# A minibinder on the strand edge of TonB

The binder covers an exposed β-strand of the energy transducer TonB from Paludibaculum, together with an adjoining hydrophobic patch and the loops around it. The structures and effects described here all come from computational prediction, not measurement, and real binding may differ.

Target sequence: MRIILPLFALLTWGNAASVQQPCKVGGDVSTPIPIVREEPVYTQAARAARINGTVFLTLVVDETGVPAQIKVERWQLKKKRGGKLVSDPMGLDQAAIGAVGQWRFRPARKDGQLVPVRAKVEITFRQ

Starting binder, 63 residues: QEKKFKFDGSISSKKAEEEIDSLDEDDEDFDKKVKEIVEKYSSKNGPIFYLKAGKNFIKIRFY

Structure prediction before any mutation:
Amino acid sequence: MRIILPLFALLTWGNAASVQQPCKVGGDVSTPIPIVREEPVYTQAARAARINGTVFLTLVVDETGVPAQIKVERWQLKKKRGGKLVSDPMGLDQAAIGAVGQWRFRPARKDGQLVPVRAKVEITFRQ
Amino acid sequence: QEKKFKFDGSISSKKAEEEIDSLDEDDEDFDKKVKEIVEKYSSKNGPIFYLKAGKNFIKIRFY
């Protein structure tokens, strides 16, 4: 007796509602347009520590204009102008994720069809 | 309070992006200099958007 039910059947079971592969912007693929954006909230901890600088994120704007796969890639934060970089984001990474998650876009189009596209986002926190 | 962000402008020029990326973010004229470059090289539909939210500065690049 051999059970050669393909591993592919399991894969189809587990992949419902997967995000399409994002299209590369350019040529016949339009750019999403930002329409609704929540302001990132400076955390009390970062404000008290006088931490300023930039959080770098990646995301996918899906076919409905909703950000998905939001990931903080890195940050460049410092305590003062010209100061050394600090390793502790003091919650600014989480504040950036929270704000971005509430953003909305007019989605990208390819040949009249709504398609997902990737974005790099830089949020510079300033006091 | 509800604050709608304002769409400050978008560009498609790599030269314009490089000019903005070379600016000192701690410069007191940073916002003014970015705005001048974005207005000079303005592109209607990105793929690079520059936005303000209060004092925060936002760059979105689609690729």

The binder's third strand pairs with the target strand, with F57, K59, R61 and Y63 making backbone hydrogen bonds to target T124, E122, K120 and R118. Each step changes the running best, initially the starting binder.

## 1. P47N

P47N probably makes no real difference to predicted affinity. In this binder loop, proline and asparagine alike only graze target V25 and T31. A nearby hydrogen bond from binder N45 to target T31 disappears at no evident cost, and P47 stays.

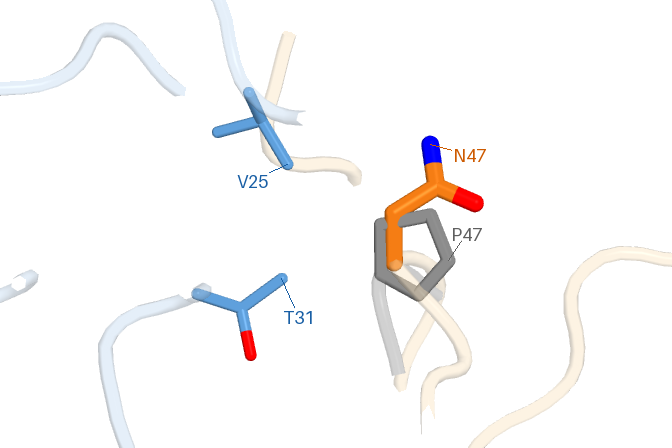
P47N beside target V25 and T31, with the old side chain gray, the new one orange and target residues blue. Each close-up shows one of several predicted models, with close polar atoms joined by dashes; a bond that most other predictions lack is treated as absent in the text.

## 2. F30M

The predicted change in binding for F30M is negligible. Phenylalanine in the binder's second helix rests against target R126, which methionine hardly reaches. That contact appears dispensable, although new contacts elsewhere may compensate. F30 is retained.

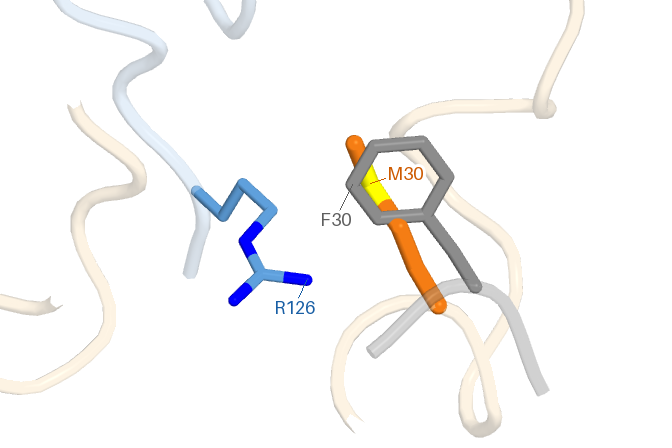
F30M beside target R126.

## 3. E25P

With E25P, predicted binding comes out stronger than for the running best. The loop glutamate only skims target T54, T124 and R126, whereas proline settles against T124. Its compact ring may both improve the fit and stiffen the loop. E25P is carried forward.

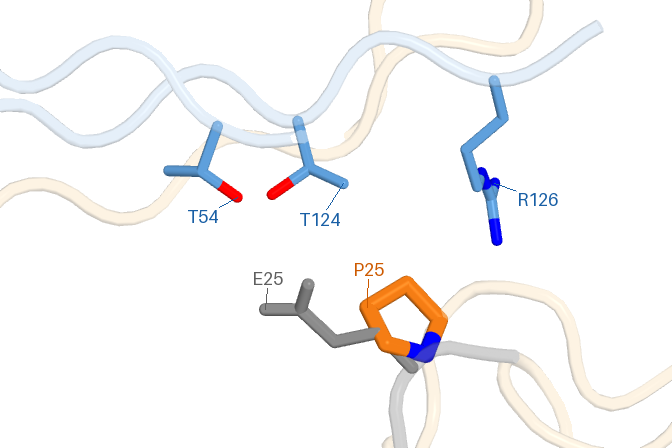
E25P with target T54, T124 and R126.

## 4. D8E and F57K

Together, D8E and F57K push predicted binding sharply downward. In the first strand, E8 loses the salt bridge that D8 makes with target R37. K57 keeps its backbone pairing but brings positive charge close to target R126. Either could hurt, and neither is kept.

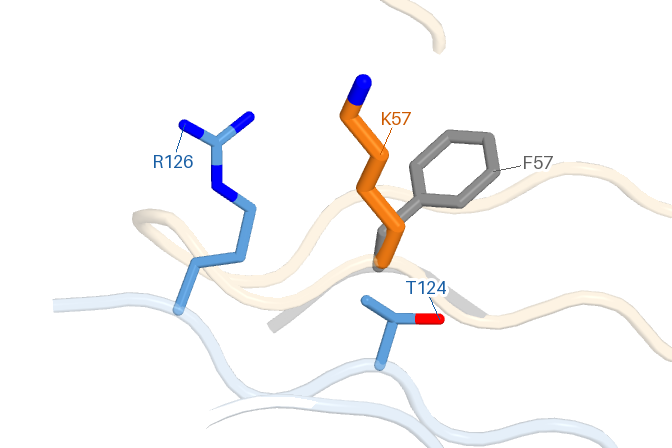
F57K with target T124 and R126.

## 5. L51M and I60K

The variant with L51M and I60K has greatly decreased predicted affinity and is set aside. Beforehand, second-strand L51 contacts target P34 and R37, while I60 lies against target W103, F105 and V121. The variant cannot be placed reliably, plausibly because lysine brings a charge into that hydrophobic patch.

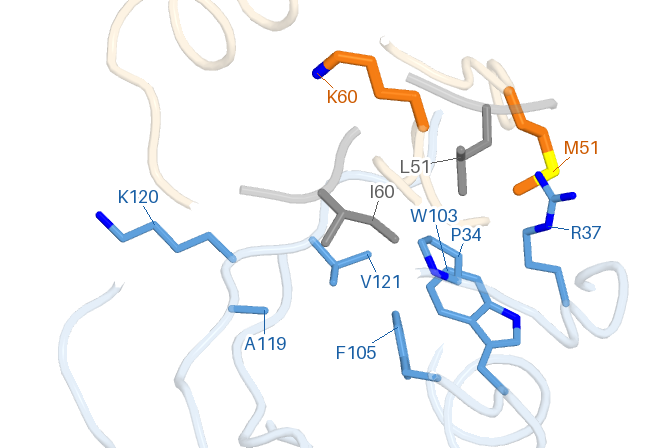
L51M and I60K laid onto the earlier pose, with target P34, R37, W103, F105 and V121.

## 6. A53P and R61M

A53P and R61M leave modelled binding far below the running best, and both are dropped. P53 still touches target E39, and M61 adds packing against target K120 to its backbone bond. These contacts do not explain the loss, though proline, lacking an amide hydrogen, may disturb the second strand.

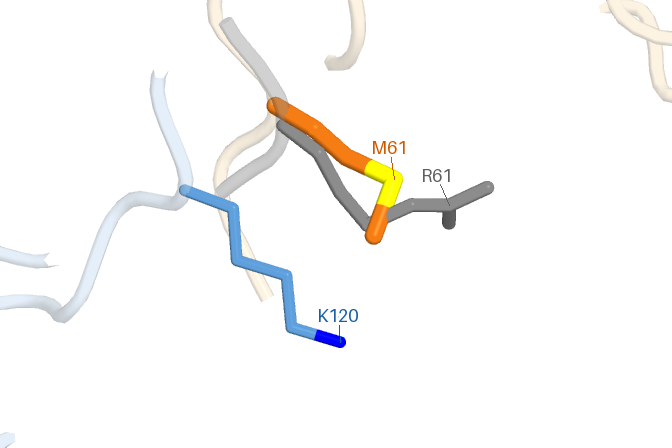
R61M beside target K120.

## 7. R61Y

R61Y reads as a loss in predicted affinity, so arginine stays. Like methionine, tyrosine keeps the backbone bond and leans on target K120, while binder D26 loses its hydrogen bond to target R81. Extra packing here seems a poor substitute for arginine, for reasons the contacts leave unclear.

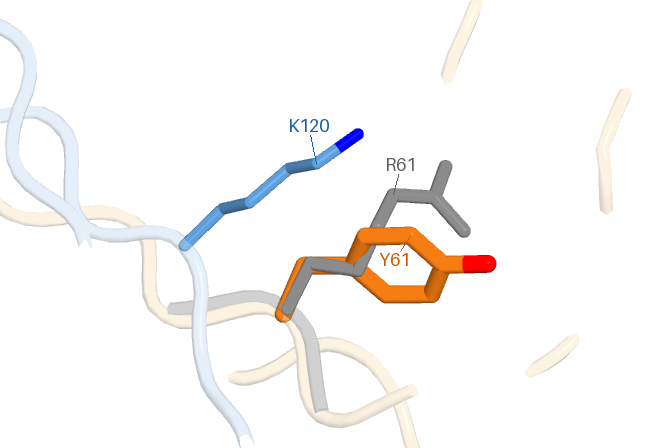
R61Y beside target K120.

## 8. F57A

The computed change in binding for F57A is a large decrease. Alanine preserves the pairing with target T124, but binder loops lose hydrogen bonds to target T31 and R81. The phenyl ring may support the binder's shape around the paired strand, and it is retained.

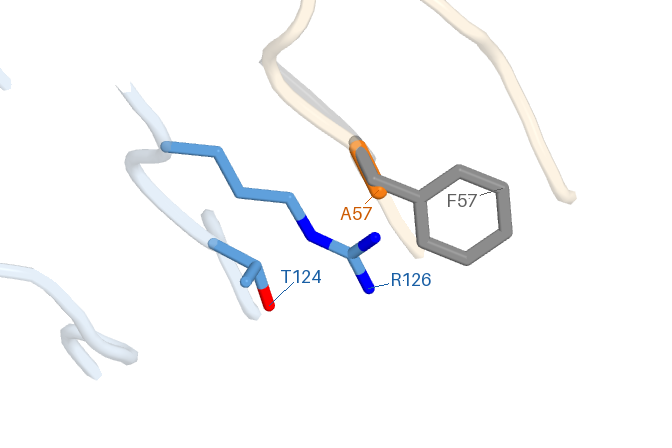
F57A with target T124 and R126.

## 9. F5Y and D27E

With F5Y and D27E, expected binding is about equal to the running best, which stands. First-strand F5 and loop residue D27 only brush target R37 and R81, respectively. Their replacements make no stable contact, so little appears to be lost.

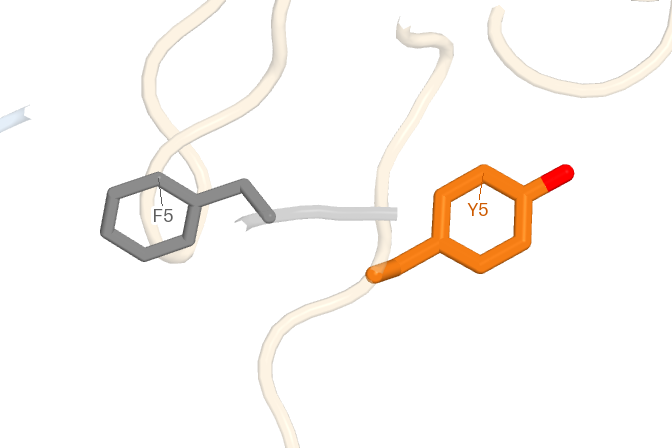
F5Y with the old binder laid onto the new pose and no target residue near enough to draw.

## 10. D26E and F57H

In combination, D26E and F57H drive predicted binding steeply down, and neither is kept. The longer loop residue E26 loses aspartate's hydrogen bond and packing with target R81. H57 still pairs with target T124, but its smaller, more polar ring may replace phenylalanine poorly.

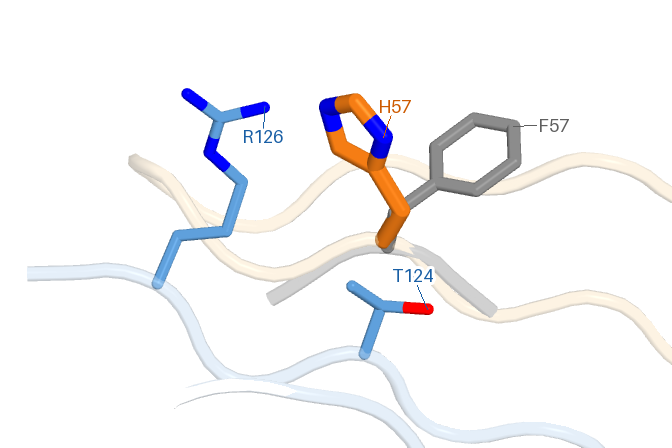
F57H with target T124 and R126.

## 11. L51I and R61E

The variant with L51I and R61E has decreased predicted affinity and is discarded. I51 keeps leucine's contact with target R37 but not with P34. E61 retains the backbone bond to target K120, yet gains no salt bridge despite the opposite charge. The two contributions cannot be separated.

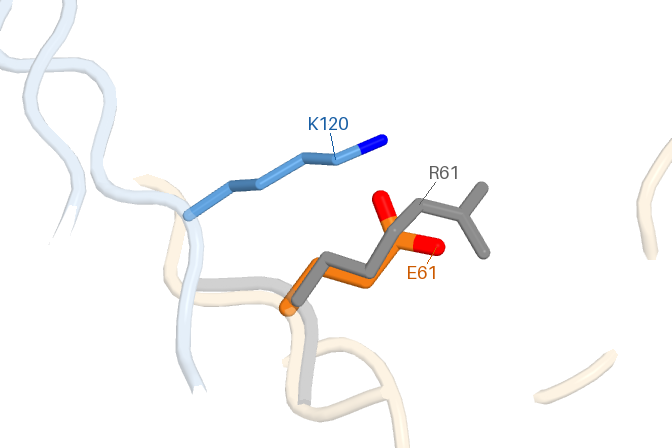
R61E beside target K120.

## 12. N56Y and I60D

N56Y and I60D put computed binding far below the running best, with no dependable bound arrangement. The original N56 hydrogen-bonds to the backbone of target P40 and touches F125, and tyrosine may not fit there. Aspartate, like lysine earlier, would place a charge against the hydrophobic patch. Both changes are dropped.

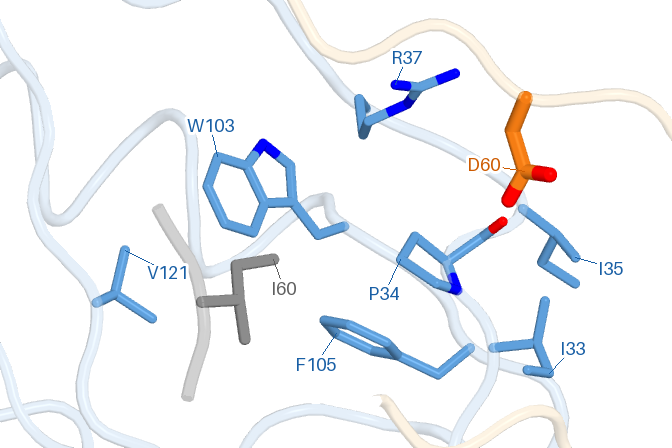
I60D laid onto the earlier pose, with target W103, F105 and V121.

## 13. P25L and L51M

P25L with L51M amounts to a large predicted loss, and the pair is not kept. L25 still contacts target T124 and adds a backbone hydrogen bond to R126. However, M51 leaves target P34 and scarcely reaches R37, and binder F49 loses its packing with target T31 and I33. Loosening along the second strand may outweigh the new contacts.

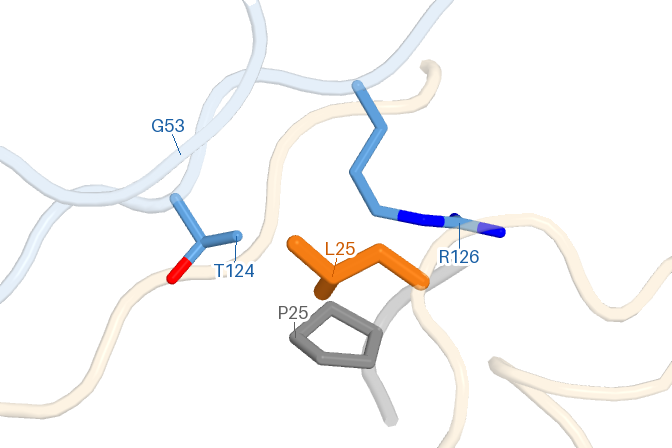
P25L with target G53, T124 and R126.

## 14. D31L and F62N

For D31L and F62N, the expected change in binding is a large decrease, and no reliable complex emerges. Leucine cannot form the salt bridge from the second helix to target R126. Small, polar asparagine is unlikely to replace the ring lodged among target T31, P32, F105 and A119. Neither change is adopted.

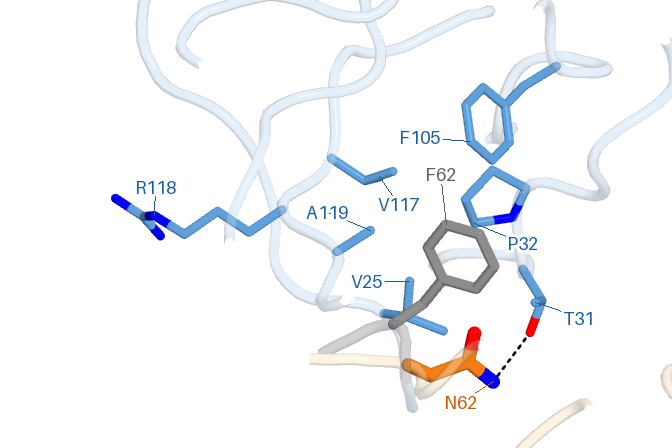
F62N with target V25, T31, P32, F105, V117 and A119.

## 15. F57L and Y63P

With F57L and Y63P, modelled binding comes out weaker, and the running best stands. L57 maintains the pairing with target T124. P63 cannot donate a backbone hydrogen bond and loses tyrosine's pairing with target R118 and its packing against R118 and A119, keeping only K120. A frayed strand end and the missing F57 ring may both contribute.

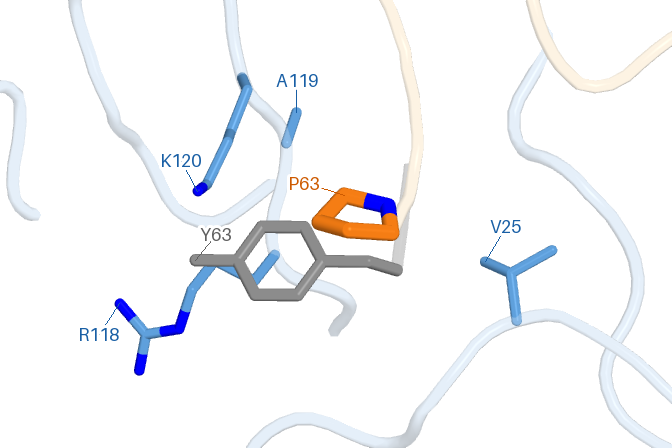
Y63P with target V25, R118, A119 and K120.

## 16. A16G and F49Q

Together, A16G and F49Q push predicted binding upward, and both are carried forward. In the second strand, F49 lies against target T31, I33 and P34. Glutamine keeps the P34 contact and hydrogen-bonds to the backbone of target P32, suggesting that a polar partner suits this stretch. Position 16, in the first helix, has no stable target contact before or after, but an indirect contribution remains possible.

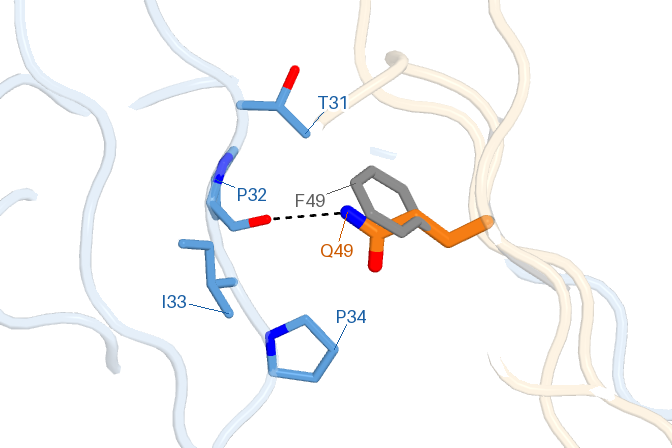
F49Q with target T31, P32, I33 and P34.

## 17. D8Y and K52L

The variant with D8Y and K52L has increased predicted affinity and becomes the running best. Y8 gives up the salt bridge to target R37, while second-strand L52 removes a positive charge near target R126. Binder F5 gains contact with target E38 and E39, and binder F7 with target P34. Reduced repulsion, a better seated first strand, or both could account for the gain.

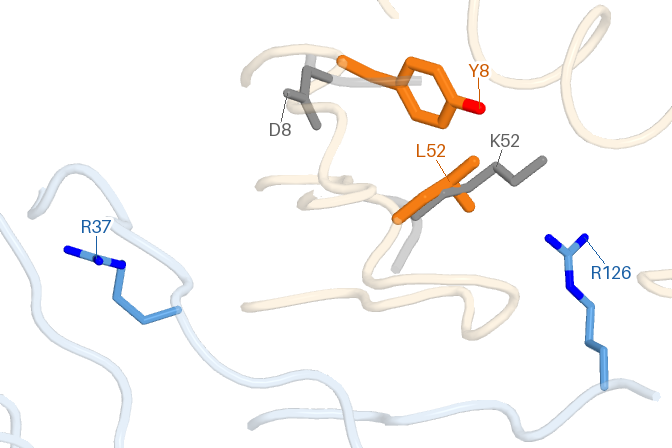
D8Y and K52L with target R37 and R126.

## 18. D31E and I60V

D31E and I60V leave computed binding level with the running best, which is retained. E31 preserves the salt bridge to target R126. The shorter V60 loses target F105 but still meets V121, and binder I58 gains contact with target I123. Both positions appear to tolerate a size change that preserves their chemistry.

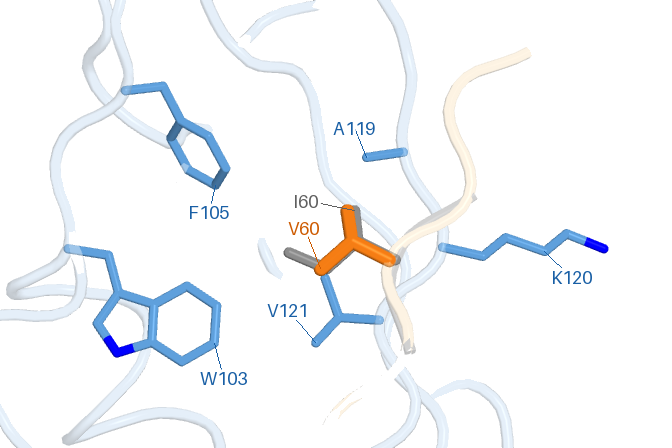
I60V with target W103, F105 and V121.

## 19. N45Q

N45Q probably has no real effect on predicted affinity. The loop asparagine rests on target S30, whereas the longer glutamine only grazes S30 and T31. This peripheral contact seems to matter little, and N45 stays.

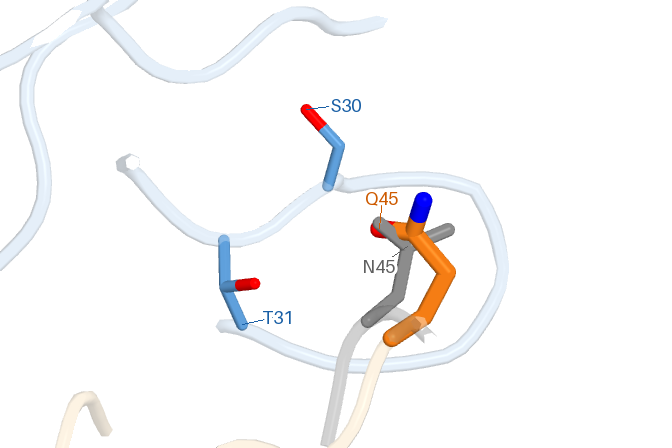
N45Q beside target S30 and T31.

## What the target asks of a binder

The overall best design comes from step 17. It carries D8Y, A16G, E25P, F49Q and K52L, and its predicted binding is far stronger than that of the starting binder.

Final sequence: QEKKFKFYGSISSKKGEEEIDSLDPDDEDFDKKVKEIVEKYSSKNGPIQYLLAGKNFIKIRFY

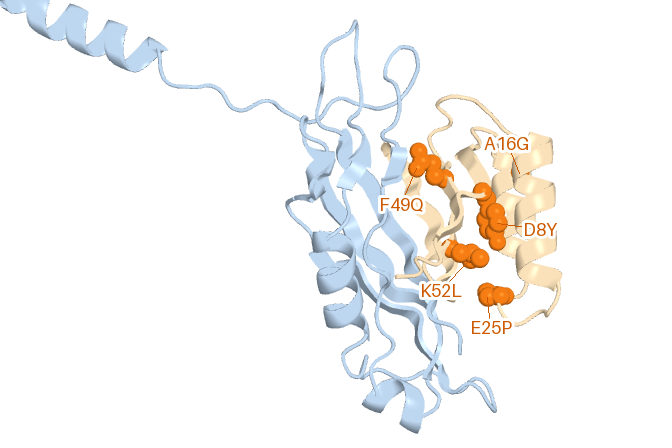
The final complex, with the target pale blue, the binder pale orange and side chains that differ from the start as orange spheres.

The predictions favor an unbroken binder strand paired with target R118 to T124, with hydrophobic I58, I60 and F62 covering target W103, F105, V121 and A119. They favor keeping F57 and R61, whose individual replacement lowers predicted binding even when the backbone pairing survives. Polar contacts flank this core: an acid at binder position 31 meets target R126, binder K59 meets target E122, and binder amides Q49 and N56 reach the target backbone at P32 and P40.

Proline is favored at binder position 25. Glutamine at 49 and an uncharged residue at 52 also look useful, although each arrives alongside another change. On similarly paired evidence, the predictions argue against charge at position 60, a small polar residue at 62, proline within the strands and replacement of L51.